Biochemist: The target is the PTS system fructose IIA component from Ligilactobacillus: MLRLIVSSHGKLAEELVESSYMIFGRQDGVFALEFDLDEDLNDIKEKYRTVLAGVPENDQVIFLCDLFGGSPFNGAKAFIDENSKRYGLIGGVNLAMLIEAYVLRQSGKPLAEVVSMLEETGRYGIRRYEAGDDIDDGC

The starting nanobody, numbered sequentially along its chain, is: QVQLVESGGGLVQPGRSLRLSCAASGYSLSALYRAWYRQAPGKQRELVASINVVGFPTYADSVKGRFTISRDNGKNTVYLQMNSLKPEDTAVYYCNVNYGQYWGQGTQVTVSS

The predicted pose of the binder on its target:
């Protein structure tokens, strides 16, 4: 099973996951982790280790972090550096990326391909409106 | 339950175009991932095109540049514009939601002289 760790400064990760459930429905293997004001890099790494202790060794994990290069992101890098076949990492998470992850983890695609497609989806969904544009129905 | 209503199939000459439509009814959650698959006689069903929650399309290599997947605001409908049709495009085309969770009945596309 492909598991998802959403990680952020403050409550953003929790609220993103809850919003995604409103749209897609509840999901197993999704974890929201908070990085707090008084914490450092070692604190977020320990939170990751605690969650991963309950994840089967054969399960893959993608970290979806709020900011590229932030403490949640940098704490996750060590896991990718140790095992890039098991772990993926994206900074700049948004709702579309998270929802797409629920779909793509059912596809059977290799981890590297899923990570690439999530990045593309997250970027593609960020478009400004210009007067006269056709707008697709939202969820 | 999501219901999928397909239309637009038929018999056409090579080089011509067809536009397939798939209208979905039901709760919008099930329409987050829409796709067209096709199955030719004696072959496995294959993905032709897909469109995701933000409108990002994907295509099989065999149809890139000729086929276009799109969706219509307000109609909950997905389209497949098939240009420059070839005999090898002959197949039953299926509308799909969420990686096989819901399927249409299929519509026959036949490309022949």
């Amino acid at each position: 099973m492909l598991r998802l760790i959403v990680s952020s400064h403050g409550k953003l990760a929790e609220e993103l996951v809850e919003s995604s459930y409103m749209i897609f429905g509840r999901q197993d293997g999704v974890f929201a982790l908070e990085f707090d004001l008084d914490e450092d890099l070692n604190d977020i790494k320990e939170k990751y280790r605690t969650v991963l202790a309950g994840v089967p060794e054969n399960d893959q994990v993608i970290f979806l972090c709020d900011l590229f290069g932030g403490s949640p992101f940098n704490g996750a890098k060590a896991f990718i550096d140790e095992n890039s076949k098991r772990y993926g990492l994206i900074g700049g998470v948004n709702l579309a990326m998270l929802i797409e992850a629920y779909v793509l983890r059912q596809s059977g695609k290799p981890l590297a391909e899923v990570v690439s497609m999530l990045e593309e989806t997250g970027r593609y969904g960020i478009r400004r409106y210009e007067a006269g544009d056709d707008i697709d129905d939202g969820c | 339950q999501v219901q999928l209503v397909e239309s637009g199939g038929g018999l056409v000459q090579p080089g011509r175009s067809l536009r397939l439509s798939c209208a979905a009814s039901g709760y919008s959650l099930s329409a987050l991932y829409r796709a067209w698959y096709r199955q030719a006689p004696g072959k496995q069903r294959e993905l032709v095109a897909s469109i995701n929650v933000v409108g990002f399309p994907t295509y099989a290599d065999s149809v890139k540049g000729r086929f276009t997947i799109s969706r219509d605001n307000g109609k909950n409908t997905v389209y497949l514009q098939m240009n420059s049709l070839k005999p090898e495009d002959t197949a039953v085309y299926y509308c799909n939601v969420n990686y096989g969770q819901y399927w249409g009945q299929g519509t026959q596309v036949t490309v022949s002289s």

Structural biologist: All structures and binding effects here come from computation rather than measurement.

Biochemist: What happens when the nanobody takes asparagine 52 to histidine, valine 54 to tryptophan and phenylalanine 56 to glycine?

Structural biologist: Predicted binding is weaker. In the parent sequence, these CDR2 residues reach the target's Glu100, Glu120, Thr121, Tyr124, Gly125 and Arg127. The variant has no reliable pose, and no single swap can be blamed.

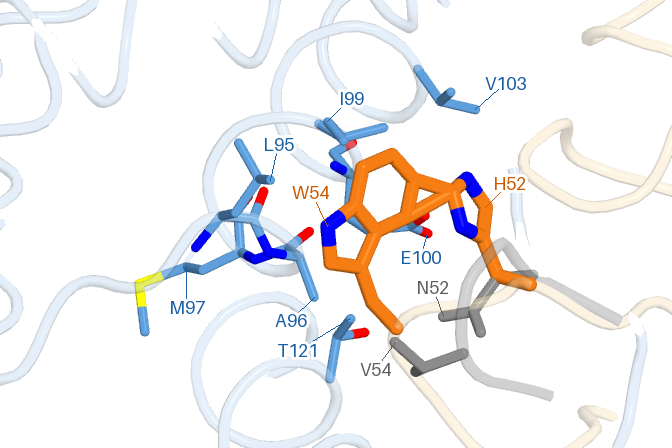
Valine 54 to tryptophan and asparagine 52 to histidine, overlaid on the parent pose near target Glu100 and Thr121, with old side chains gray, new ones orange and target residues blue. Here and below, any dashes link polar atoms that lie close in one sampled model; some don't hold up in repeat predictions, and the text doesn't count them.

Biochemist: And serine 30 to glycine, in CDR1?

Structural biologist: The modelled interaction is about the same. Neither residue steadily touches the target, and serine stays.

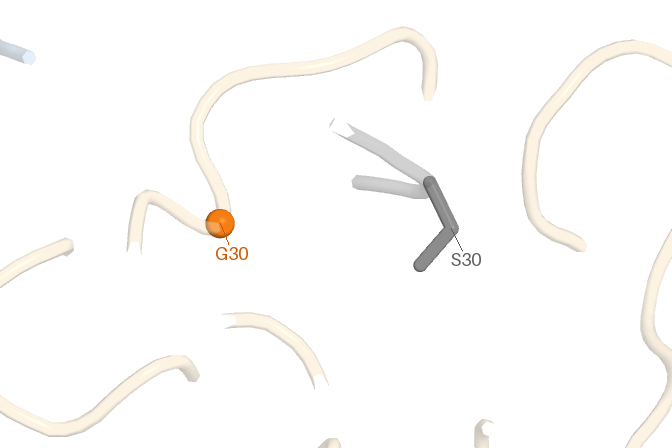
Serine 30 to glycine, with the parent overlaid on the new pose and no target residue close enough to draw.

Biochemist: What about valine 53 to phenylalanine?

Structural biologist: Predicted binding hardly changes. Both side chains rest against target Ile99, so the ring fits without finding new partners. Valine is retained.

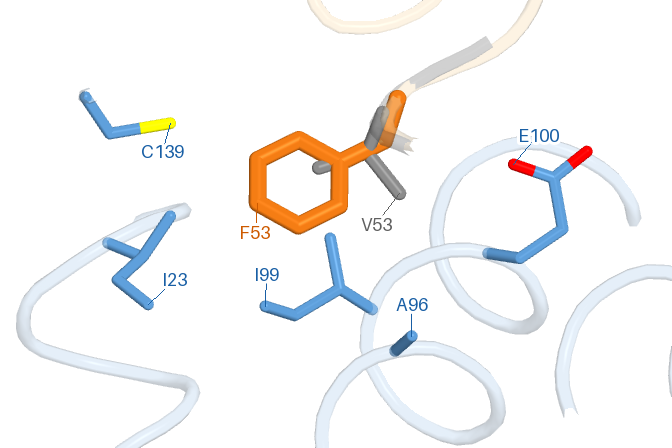
Valine 53 to phenylalanine, near target Ala96, Ile99 and Glu100.

Biochemist: Suppose we combine tyrosine 27 to arginine, leucine 29 to glutamine and phenylalanine 56 to glutamate?

Structural biologist: The calculation disfavors that, and the placement becomes uncertain. The nanobody's Tyr27 has no steady partner, but its Leu29 meets target Ile23 and its Phe56 meets target Tyr124. Making both polar may undermine that packing.

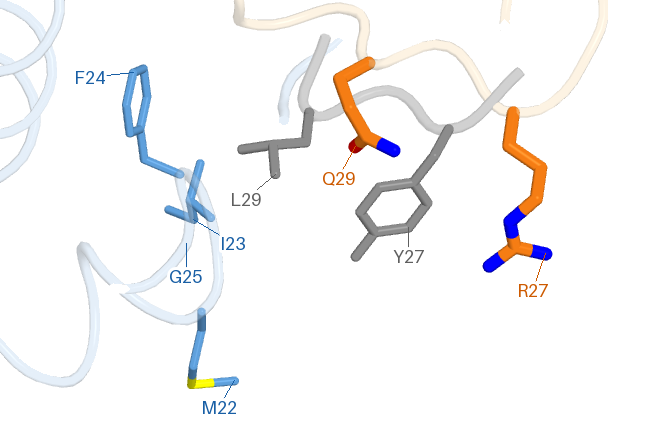
Leucine 29 to glutamine and tyrosine 27 to arginine, overlaid on the parent pose near target Ile23 and Phe24.

Biochemist: How does phenylalanine 56 to arginine fare?

Structural biologist: The modelled interaction gets weaker, with no dependable pose. Phenylalanine lies against the target's Glu120 and Tyr124. Arginine could in principle pair with the glutamate, but nonpolar contact seems to matter more here.

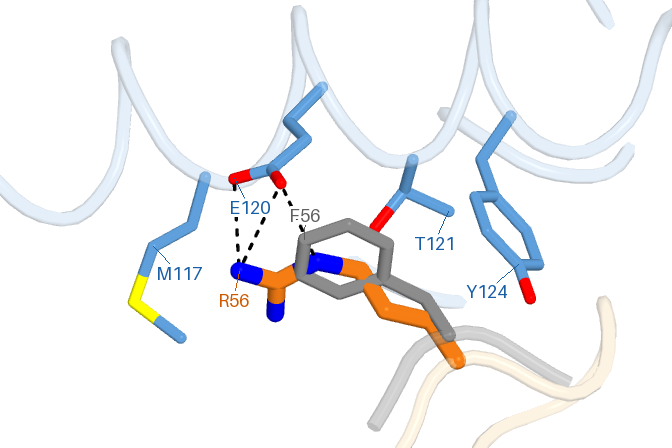
Phenylalanine 56 to arginine, near target Glu120 and Tyr124.

Biochemist: Next door, what about glycine 55 to tryptophan?

Structural biologist: Predicted binding is essentially level. Glycine only grazes target Tyr124, while tryptophan reaches target Asp136. That contact brings no evident benefit, so glycine remains.

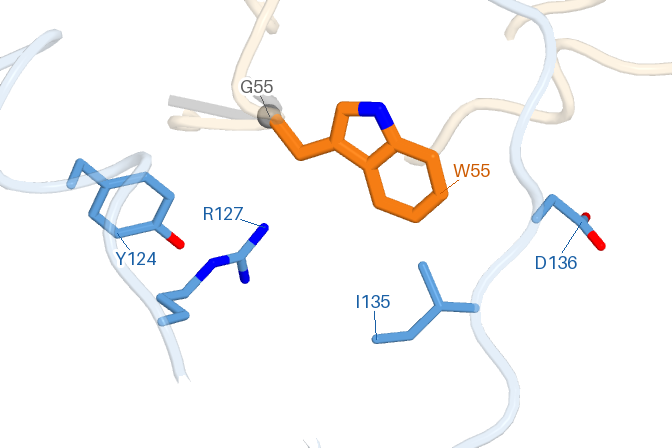
Glycine 55 to tryptophan, near target Tyr124 and Asp136.

Biochemist: Take leucine 29 to histidine, valine 53 to isoleucine and valine 54 to asparagine together.

Structural biologist: That variant is disfavored by the calculation and finds no convincing fit. The original residues touch the target's Ile23, Ile99 and Thr121, respectively. Isoleucine is a conservative swap, so I suspect the two polar ones, though neither is isolated.

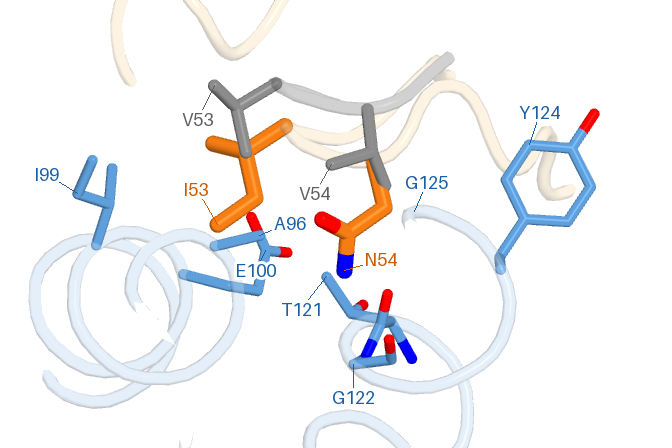
Valine 54 to asparagine and valine 53 to isoleucine, overlaid on the parent pose near target Ile99, Thr121 and Tyr124.

Biochemist: What does phenylalanine 56 to aspartate do?

Structural biologist: Predicted binding weakens, and the pose is unresolved. Aspartate offers little surface for target Tyr124 and may be repelled by target Glu120.

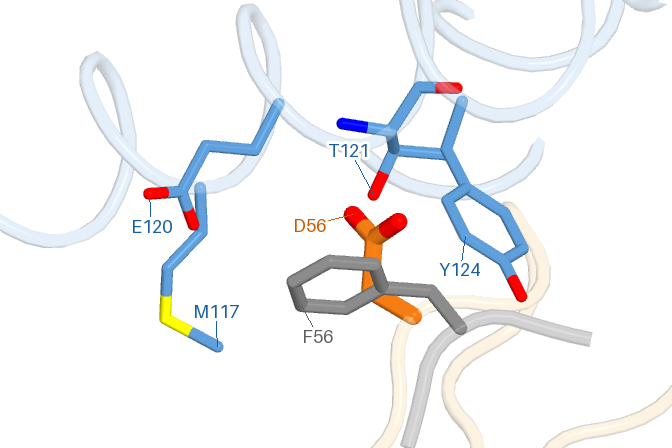
Phenylalanine 56 to aspartate, overlaid on the parent pose near target Glu120 and Tyr124.

Biochemist: And valine 54 to tyrosine?

Structural biologist: The modelled interaction gets weaker, without a trustworthy placement. Valine nestles against the target's Thr121, Tyr124 and Gly125, with a backbone hydrogen bond to its Arg127. The site probably suits something small and nonpolar, leaving little room for a ring.

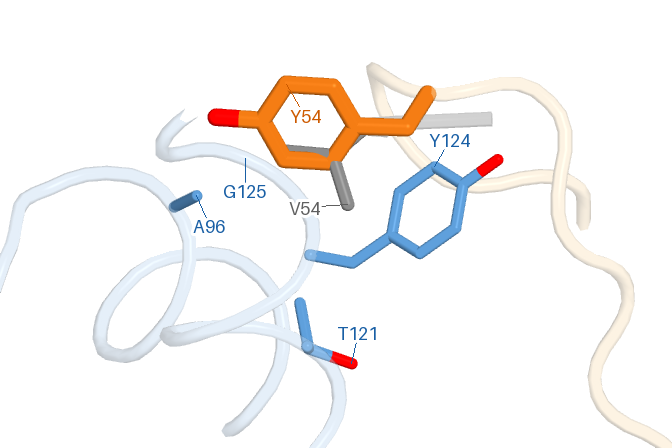
Valine 54 to tyrosine, near target Thr121, Tyr124 and Gly125.

Biochemist: How about leucine 32 to histidine, glycine 55 to threonine and tyrosine 99 to proline?

Structural biologist: The calculation disfavors the combination and cannot place it reliably. The nanobody's Leu32 covers target Ile23 and Phe24, its Gly55 contributes little contact, and its Tyr99 in CDR3 covers target Val103, Leu104 and Ser107. Histidine adds polarity and proline constrains the backbone, so either could be responsible.

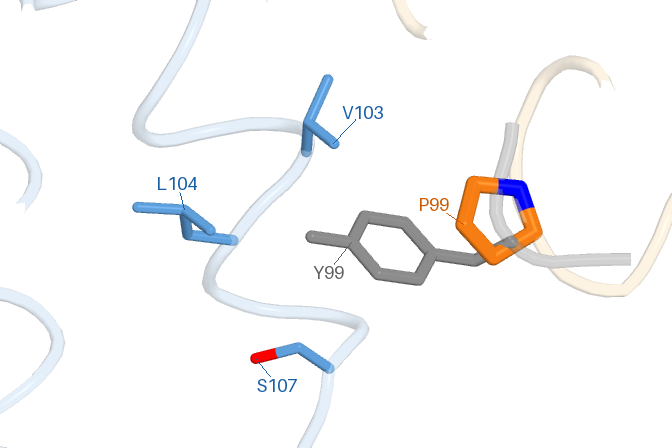
Tyrosine 99 to proline, overlaid on the parent pose near target Val103, Leu104 and Ser107.

Biochemist: What about leucine 29 to serine alone?

Structural biologist: Predicted binding is weaker, with an uncertain pose. Serine is probably too small and polar to replace leucine against target Ile23. The earlier glutamine and histidine variants also fit a preference for a hydrophobic residue.

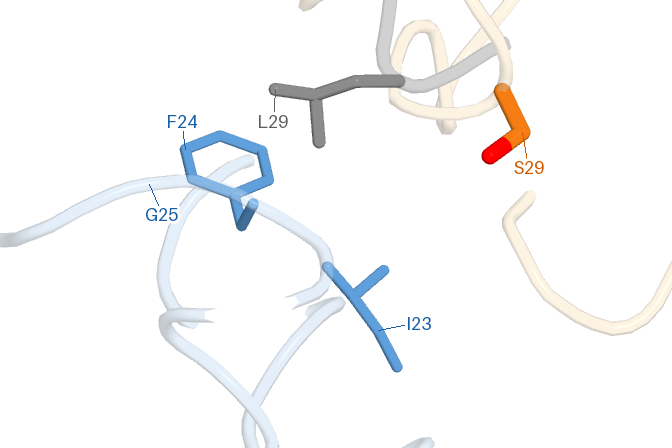
Leucine 29 to serine, near target Ile23 and Phe24.

Biochemist: And asparagine 52 to arginine?

Structural biologist: It is disfavored by the calculation, and no clear arrangement emerges. Asparagine touches target Glu100 and hydrogen-bonds to target Thr121. Despite the nearby negative charge, arginine may be too long to preserve that geometry.

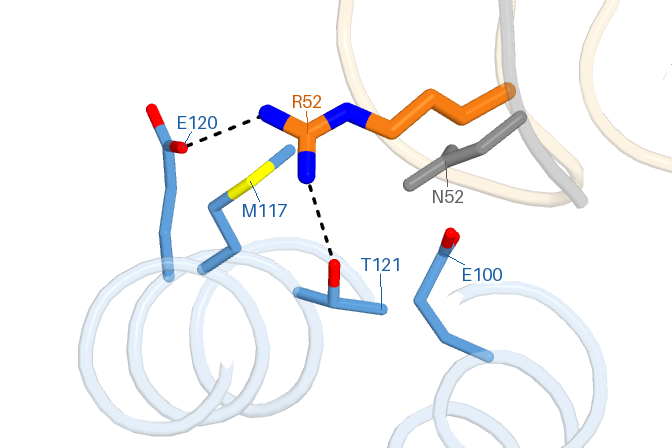
Asparagine 52 to arginine, near target Glu100 and Thr121.

Biochemist: What if that swap comes with valine 54 to arginine and phenylalanine 56 to threonine?

Structural biologist: Again the modelled interaction gets weaker, with no settled pose. All three original residues contact the target helix carrying Thr121 and Tyr124. Two arginines may crowd it, though the first is already disfavored alone.

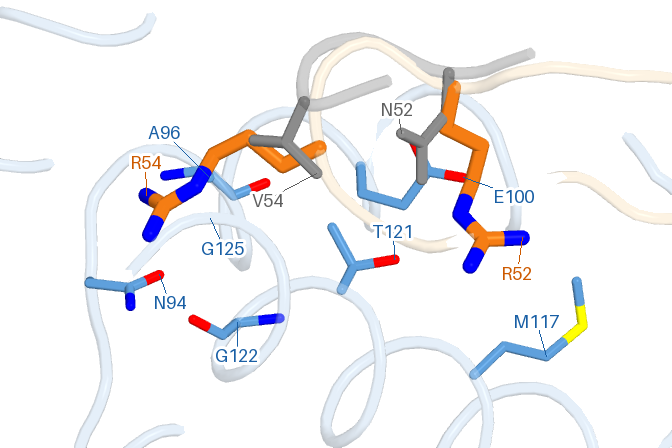
Valine 54 to arginine and asparagine 52 to arginine, overlaid on the parent pose near target Glu100, Thr121 and Gly125.

Biochemist: How does tyrosine 33 to phenylalanine turn out?

Structural biologist: Predicted binding is weaker, and the placement is doubtful. Tyrosine touches target Val103, as phenylalanine presumably could, so the contacts don't explain this result.

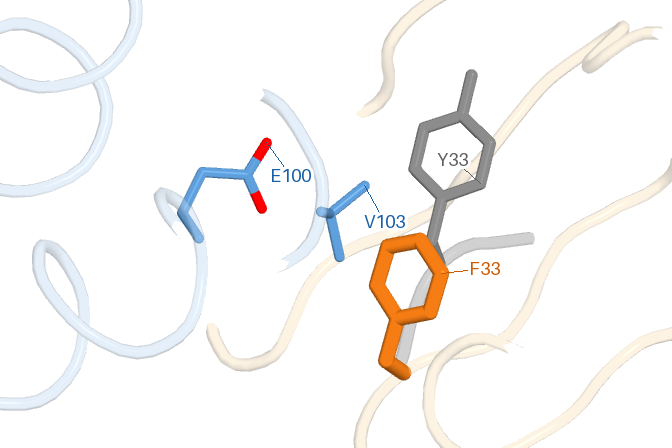
Tyrosine 33 to phenylalanine, near target Glu100 and Val103.

Biochemist: And phenylalanine 56 to leucine?

Structural biologist: Predicted binding is stronger, and this becomes the parent sequence. Leucine keeps the same target partners, Glu120 and Tyr124, so the reason is not obvious. Given the other swaps here, the site seems to want hydrophobic bulk without needing a ring.

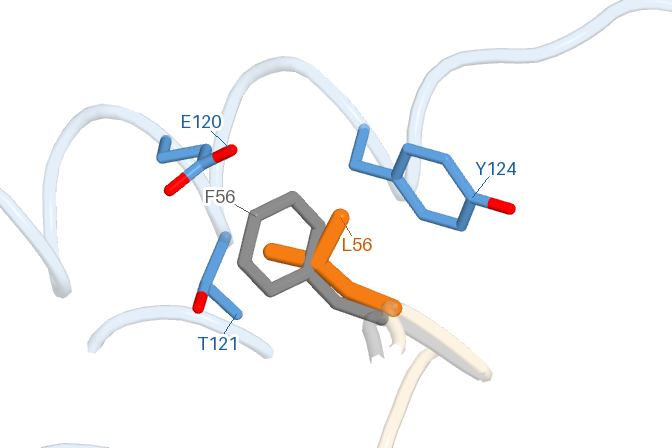
Phenylalanine 56 to leucine, near target Glu120, Thr121 and Tyr124.

Biochemist: What comes of leucine 32 to phenylalanine, valine 53 to phenylalanine and proline 57 to isoleucine?

Structural biologist: The calculation favors them, and all three carry forward. In this parent, the nanobody's Leu32 touches only target Phe24, whereas Phe32 also reaches target Ile23, Ile99, Val103 and Cys139. Its Phe53 adds target Ala96 and Glu100 to Ile99. At position 57, proline's glancing contact with target Tyr124 disappears.

Elsewhere, the nanobody's Tyr99 gains a hydrogen bond to target Glu100 and packing against that residue and Met117. Its Tyr33, Asn52 and Val54 stop packing against target Val103, Glu100 and Thr121, respectively. Broader hydrophobic coverage plausibly helps, but no swap earns individual credit, and Phe53 alone was neutral earlier.

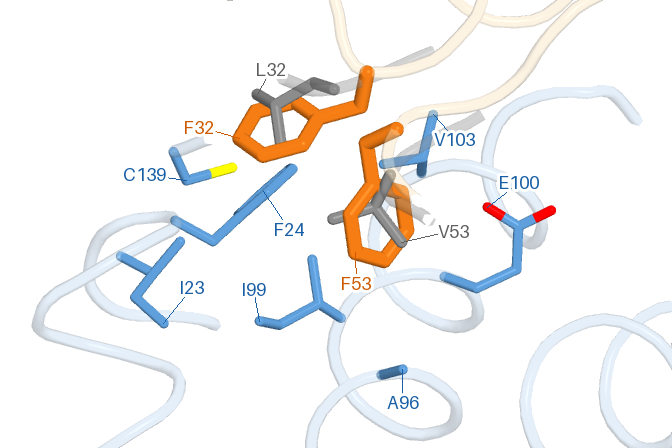
Leucine 32 to phenylalanine and valine 53 to phenylalanine, near target Ile23, Phe24, Ala96, Ile99 and Val103.

Biochemist: What about threonine 58 to lysine?

Structural biologist: The modelled interaction gets stronger, so lysine joins the parent sequence. Threonine has no steady partner, while the longer, positive lysine forms a salt bridge with target Glu120. That likely helps by adding a charge pair without sacrificing packing. The nanobody's Phe53 also gains contact with target Thr121.

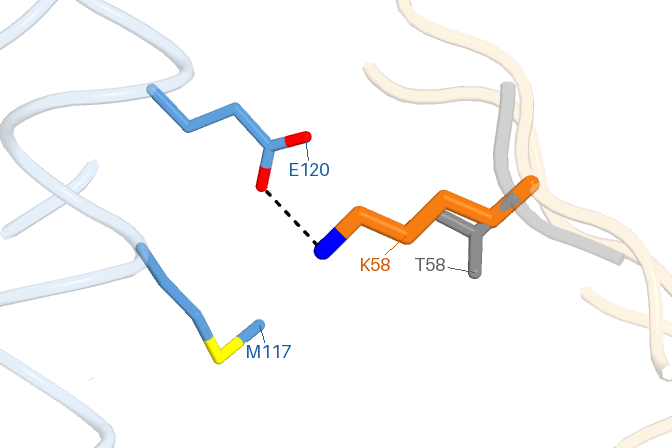
Threonine 58 to lysine, near target Met117 and Glu120.

Biochemist: And tyrosine 99 to phenylalanine?

Structural biologist: Predicted binding is weaker, so tyrosine stays. The ring still meets the target's Val103, Leu104, Ser107 and Lys109, but loses Met117 and Glu100, including the hydrogen bond. The nanobody's Asn98 also loses target Val103. The hydroxyl probably anchors this part of CDR3.

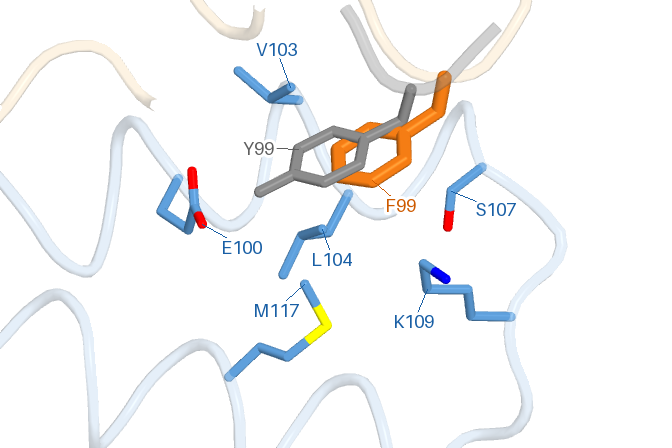
Tyrosine 99 to phenylalanine, near target Glu100, Val103, Leu104 and Met117.

Biochemist: Which design comes out best overall?

Structural biologist: The one carrying Phe32, Phe53, Leu56, Ile57 and Lys58, whose predicted binding is far stronger than the starting nanobody's, with a confidently modelled interface: QVQLVESGGGLVQPGRSLRLSCAASGYSLSAFYRAWYRQAPGKQRELVASINFVGLIKYADSVKGRFTISRDNGKNTVYLQMNSLKPEDTAVYYCNVNYGQYWGQGTQVTVSS

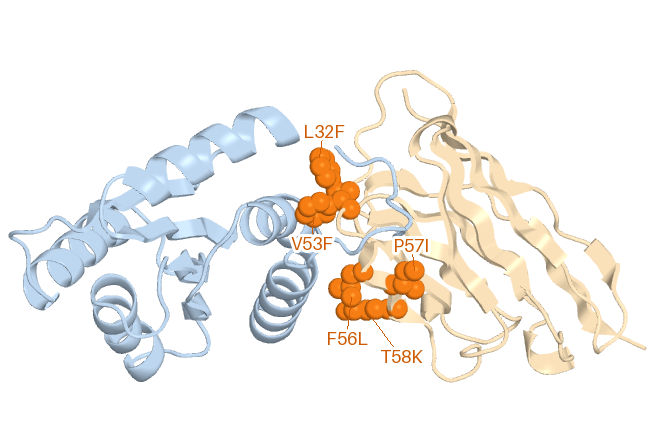
The final complex, with the target pale blue, the nanobody pale orange and side chains that differ from the start as orange spheres.

Biochemist: So what does this target want from a binder?

Structural biologist: The predictions favor hydrophobic coverage with well-placed polar anchors. Aromatic rings at nanobody positions 32 and 53, favored as part of a combination, cover the target patch around Phe24, Ala96, Ile99 and Val103. A small valine at 54 sits against target Gly125, its backbone bonded to Arg127, and leucine at 56 suits target Tyr124.

The nanobody's Asn52 hydrogen-bonds to target Thr121, its Lys58 pairs with target Glu120, and its Tyr99 offers both a ring for packing and a hydroxyl for target Glu100. Its framework residues Arg71 and Asn73 also engage target Asp136 and Asp137, though no swap tests them.

On the nanobody, the predictions argue against charge at 56, bulky residues at 52 or 54, and removing the hydroxyl at 99. They also favor keeping Leu29 and Tyr33, although neither makes a steady contact in the final model.